# Reshaping a minibinder against a GNAT family acetyltransferase

The target, a GNAT family N-acetyltransferase from Actinomycetes: MAGTTDSDWPVLVGARVVLRVLTMGDVDTWHAGDDVEQQRWFEAPGPAPRENVVRYIRETRESWASSGSKRAWGIWLGDVLAGGIDVADRGQGSAYLSYVVFPASRRKGAASESIPLVAAWAFENWPVDRVVATIDELNLASRATAERAGLTYDGIADPSEYGESGTMLRYVLHRPATQNTHA

The starting design, a 93-residue minibinder: SLAAELYDVHLLYKEAKHLVYENGKNPELAALFRLVLEYRDKALEAYERFEEAKRESGASEEEKQRYREQFEEAFGRVIKLVEAIEEKRRELQ

The binder's first helix runs across the site. It begins near target E51, N52 and R55, passes the stretch from F42 to P49, and ends beside strand residues R90, Y96 and M168. The following turn and second helix meet the target segment from P159 to E164.

All structures and binding outcomes here come from computation, not from experiment. Each trial mutates the running best and is compared with it.

## Along the first helix

Trial 1 combines L11M and Y21R. Binder L11 rests against target F42, while Y21 lies against P159, Y162 and M168 and makes a backbone hydrogen bond with R170. For binding to the target, the pair is predicted to be highly detrimental. No reliable binding mode emerges, and the blame cannot yet be divided.

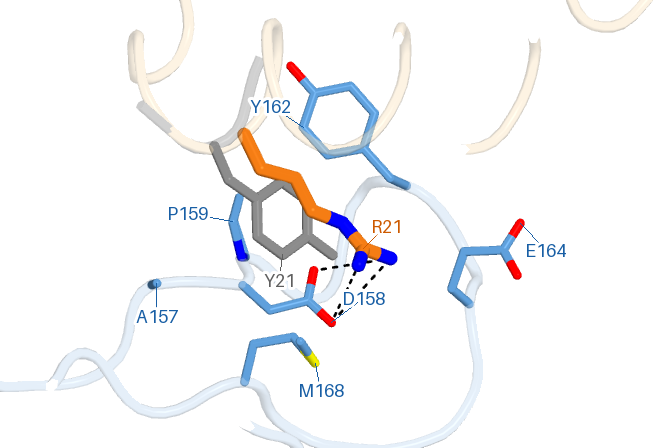
Y21R near target P159, Y162 and M168, with the old side chain gray, the new one orange and target residues blue. Only one of the repeated predictions is pictured each time, with dashes for its possible hydrogen bonds; a bond that most other predictions lack is treated as absent in the text.

Trial 2 makes Y21R alone, replacing that same ring. The mutation severely compromises predicted affinity. Arginine only grazes target D158 and M168, and neighboring contacts go too: binder E22 stops packing against target R90 and Y96, and binder R34 against Y162. A flexible, charged chain probably cannot replace a broad ring on this largely nonpolar patch.

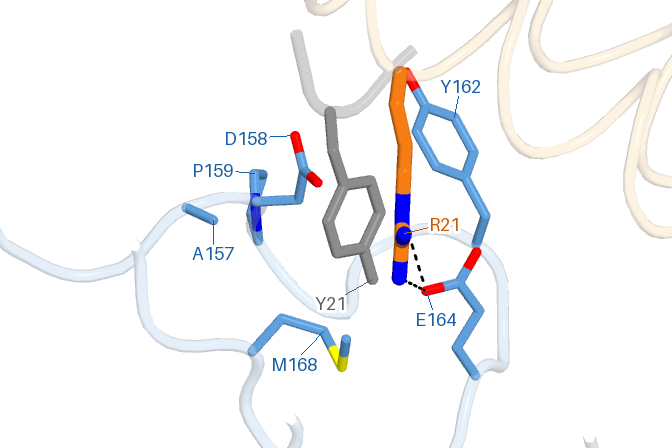
Y21R beside target D158, P159, Y162 and M168.

Trial 3 pairs Y21R with D8E. Binder D8 hydrogen-bonds to target N52 and forms a salt bridge with R55. Put simply, the pair is expected to make this binder stick far less tightly. The complex cannot be modelled with confidence, and since Y21R is so costly alone, we learn little about D8E.

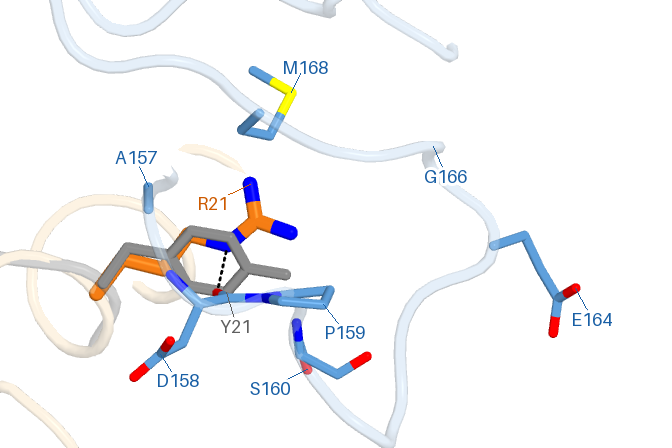
Y21R among target A157, P159 and M168.

Trial 4 tries L11M with K14F. Both original residues touch target F42, and K14 also forms a salt bridge with E43. With both included, the binder is predicted to outbind the running best. M11 now meets target A44 and F14 lies against F42, although binder H10 loses its hold on F42. Burying two rings together may be worth more than an exposed salt bridge, but neither mutation is tested alone. Both carry forward.

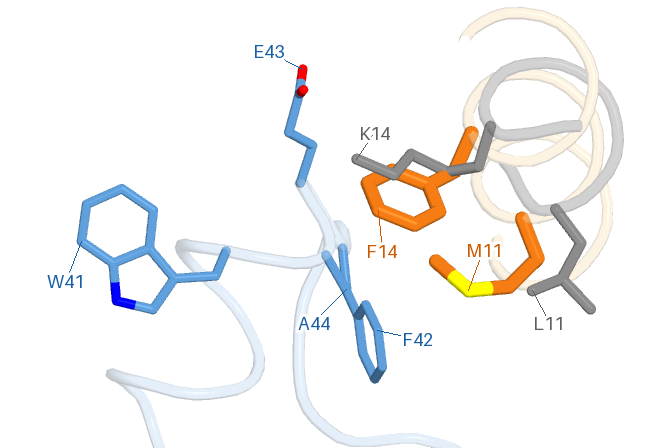
K14F and L11M beside target W41, F42, E43 and A44.

Trial 5 makes L19G, where the binder's leucine leans on target R90. For binding, L19G is predicted to be detrimental, and it is dropped. Glycine hardly reaches R90, and new contacts from binder Y13 and K17 do not compensate. Lost packing and glycine's tendency to loosen helices are both plausible causes.

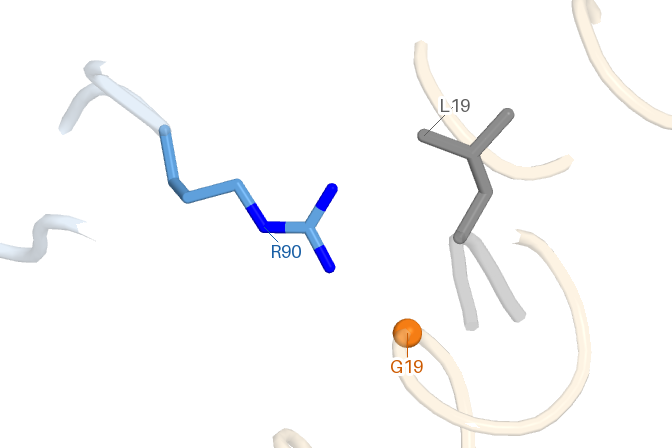
L19G next to target R90.

## The amino terminus and flanking polar contacts

Trial 6 combines D8V and R34M. Binder D8 engages target N52 and R55, while R34, on the second helix, hydrogen-bonds to the backbone of target E161. These mutations sharply reduce predicted affinity, leaving no dependable pose. Neither nonpolar replacement can make those side-chain bonds, a likely explanation, though either change could dominate.

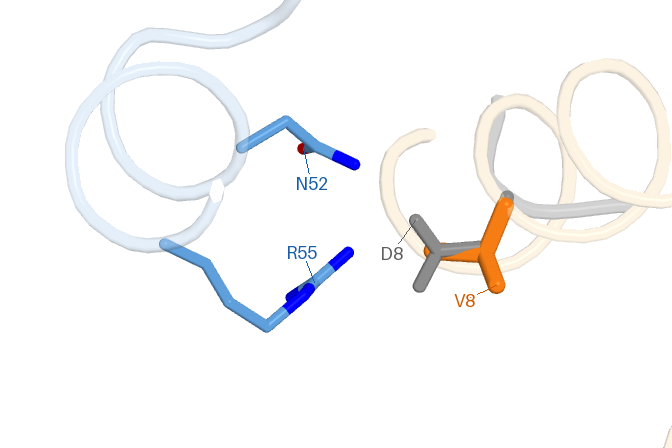
D8V near target N52 and R55, with the variant laid onto the earlier design's pose.

Trial 7 makes S1N at the binder's tip, where serine hydrogen-bonds to target E51 through both backbone and side chain. In the model, S1N leaves the binder sticking about as tightly as before. Asparagine only brushes E51, while binder N26 gains a backbone hydrogen bond with target E161. Bonds from a mobile chain end may count for little. S1 stays.

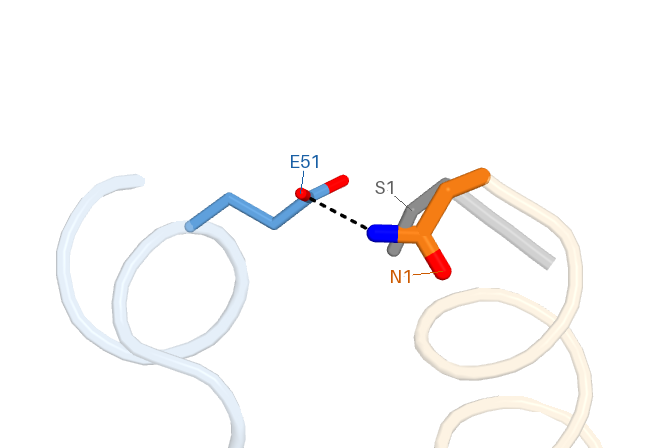
S1N next to target E51.

## The target's strands and the segment around Y162

Trial 8 pairs E22H with F33Q. Binder E22 packs against target R90 and Y96 and forms a salt bridge with R90; F33 contacts target Y162 and E164. With these included, the binder is expected to track the running best closely, and neither is kept. H22 touches Y96 and V132, and Q33 retains Y162. Binder E15 picks up a salt bridge with R90, perhaps offsetting the one lost.

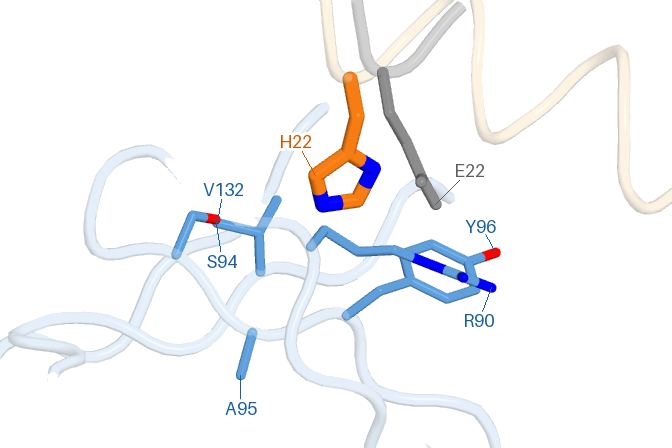
E22H among target R90, Y96 and V132.

Trial 9 combines Y21R with N26D. Binder Y21 covers target P159, Y162 and M168, while N26, in the turn, skims E161 and Y162. The predicted effect on binding is strongly detrimental. R21 keeps only M168, and D26 finds no lasting partner. Losing the tyrosine is probably enough to explain this.

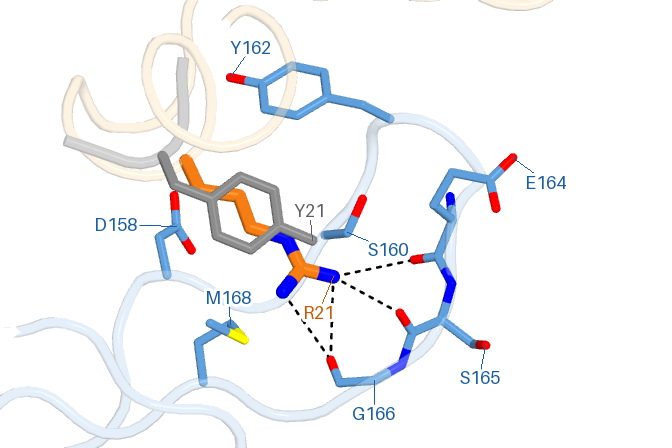
Y21R near target D158, Y162 and M168.

Trial 10 makes E22R, reversing the binder charge that pairs with target R90 beside Y96. The mutation greatly weakens predicted affinity. R22 still touches Y96 but loses R90, and E15 again bridges to R90. Because the histidine variant held up without E22's salt bridge, the likelier problem is placing a long, positive side chain beside the target's arginine.

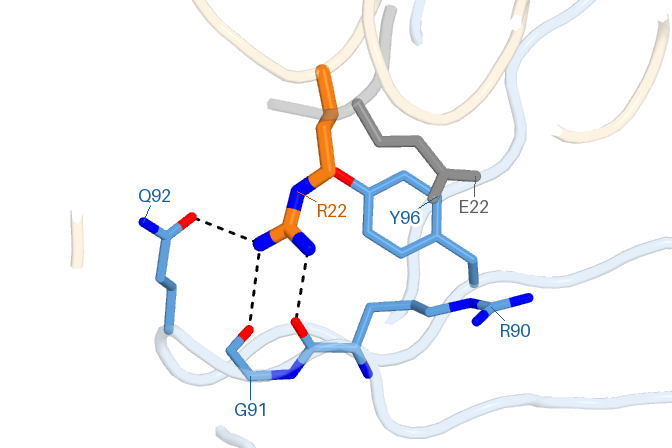
E22R beside target R90, Q92 and Y96.

## Contacts at both ends of the first helix

Trial 11 joins D8E to K25G. Binder D8 bonds to target N52 and R55, whereas K25 sits only loosely against E161 and Y162. Together they are predicted to make the binder stick less tightly, so both are discarded. E8 makes only glancing contact with N52 and R55, while G25 forms backbone hydrogen bonds with E161 and Y162. Glutamate may be too long for the aspartate's position, although added flexibility in the turn could also contribute.

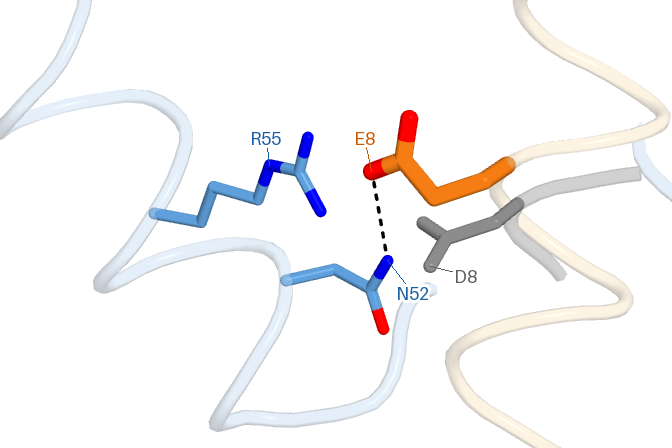
D8E beside target N52 and R55.

Trial 12 makes N23Q at the end of the binder's first helix, where asparagine has no consistent target contact. As long as N23Q is included, the binder is expected to outbind the running best, so it carries forward. Glutamine just reaches target Q92, too light a touch to explain the gain. Its greater preference for helices may help.

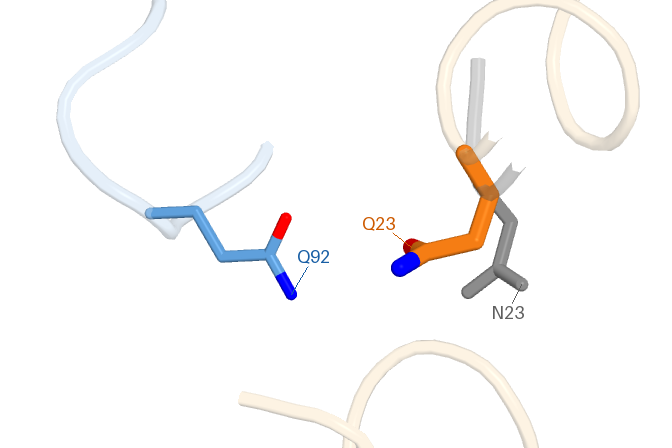
N23Q near target Q92.

Trial 13 combines E5P and F33I. Binder E5 has no regular target partner, and F33 contacts Y162 and E164. For binding, the pair is predicted to be beneficial, and both join the running best. P5 still makes no stable contact, and I33 keeps only Y162. Binder L6 regains target P45 and R34 regains its packing on Y162, while Y13 loses E43. Proline may steady the start of the helix, or the smaller isoleucine may let the second helix settle; the trial cannot separate these.

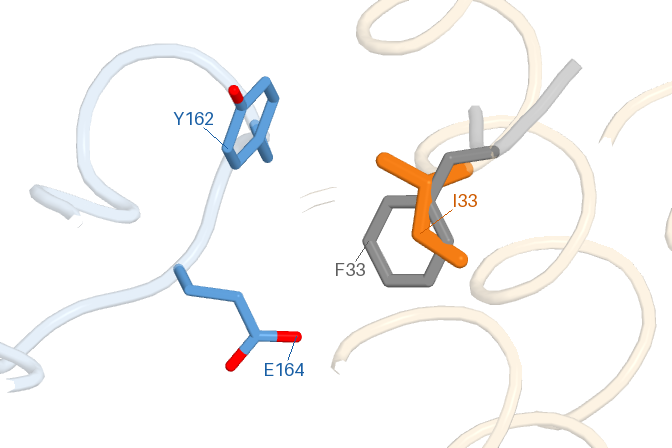
F33I beside target Y162 and E164.

Trial 14 applies D8E and Y21R to this updated design. Binder D8 still holds target N52 and R55, and Y21 now touches A157 as well as P159, Y162 and M168. The mutations badly compromise predicted affinity, and no trustworthy pose results. The accumulated changes apparently cannot make up for the missing ring.

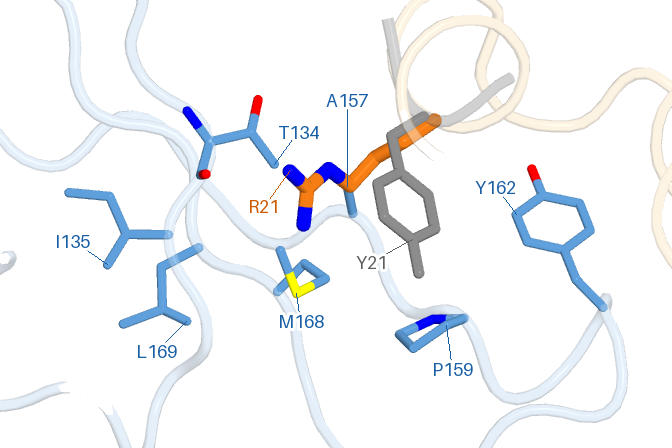
Y21R near target A157, P159, Y162 and M168, with the variant laid onto the earlier design's pose.

Trial 15 pairs E22F with A30Y. Binder E22 meets target R90 and Y96, and the small A30 sits against Y162. Put simply, the pair is predicted to make the binder stick much less tightly. Its placement becomes uncertain, so contacts offer no explanation. Tyrosine may crowd the space around Y162, or phenylalanine may suit R90's surroundings poorly.

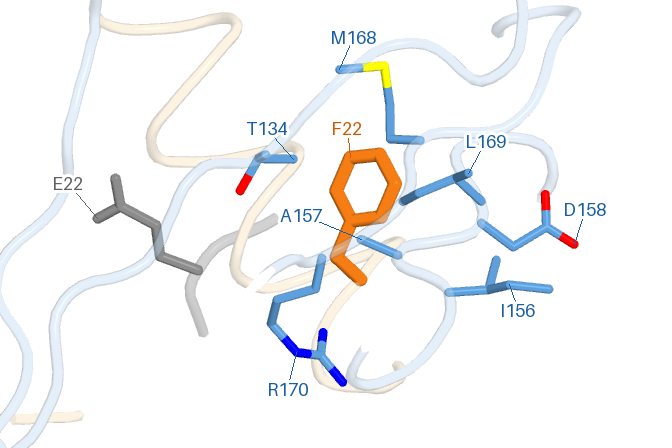
E22F with target T134, A157 and M168, the variant laid onto the earlier design's pose.

## What this target wants

The best design overall comes from trial 13 and carries E5P, L11M, K14F, N23Q and F33I. Its interface is modelled with confidence, and it is predicted to bind far better than the start.

Its sequence: SLAAPLYDVHMLYFEAKHLVYEQGKNPELAALIRLVLEYRDKALEAYERFEEAKRESGASEEEKQRYREQFEEAFGRVIKLVEAIEEKRRELQ

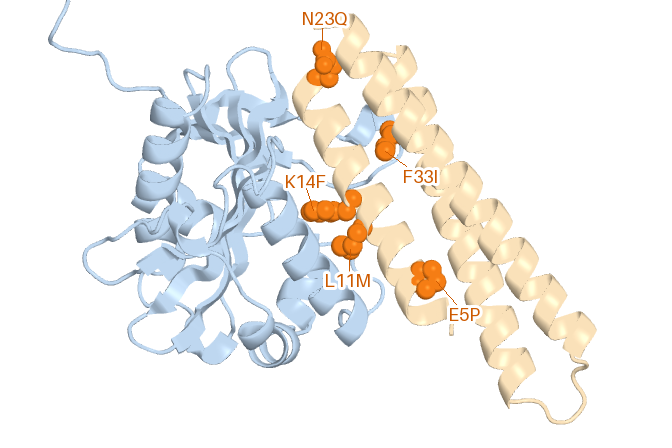
The final complex, with the target pale blue, the binder pale orange and side chains that differ from the start as orange spheres.

Most clearly, the predictions favor keeping tyrosine at binder position 21, against target A157, P159, Y162 and M168. Binder V20, A30, I33 and R34 surround target Y162, with R34 also bonding to the backbone of E161. Further along the site, they favor nonpolar M11 and F14, as a pair, against target F42 to A44, and retain binder Y7 across the adjoining proline-rich loop.

Beside target R90, the models favor leucine at binder position 19 and glutamate at 22, with histidine tolerated in one pairing. Paired mutations also suggest keeping the short, acidic D8 opposite target N52 and R55. Binder Q23 and P5 belong to the favored design despite little or no target contact, so the binder's own shape probably matters too.

The predictions argue against arginine at binder position 21 or 22 and glycine at 19. They also disfavor making positions 8 and 34 nonpolar together, or placing phenylalanine at 22 along with tyrosine at 30.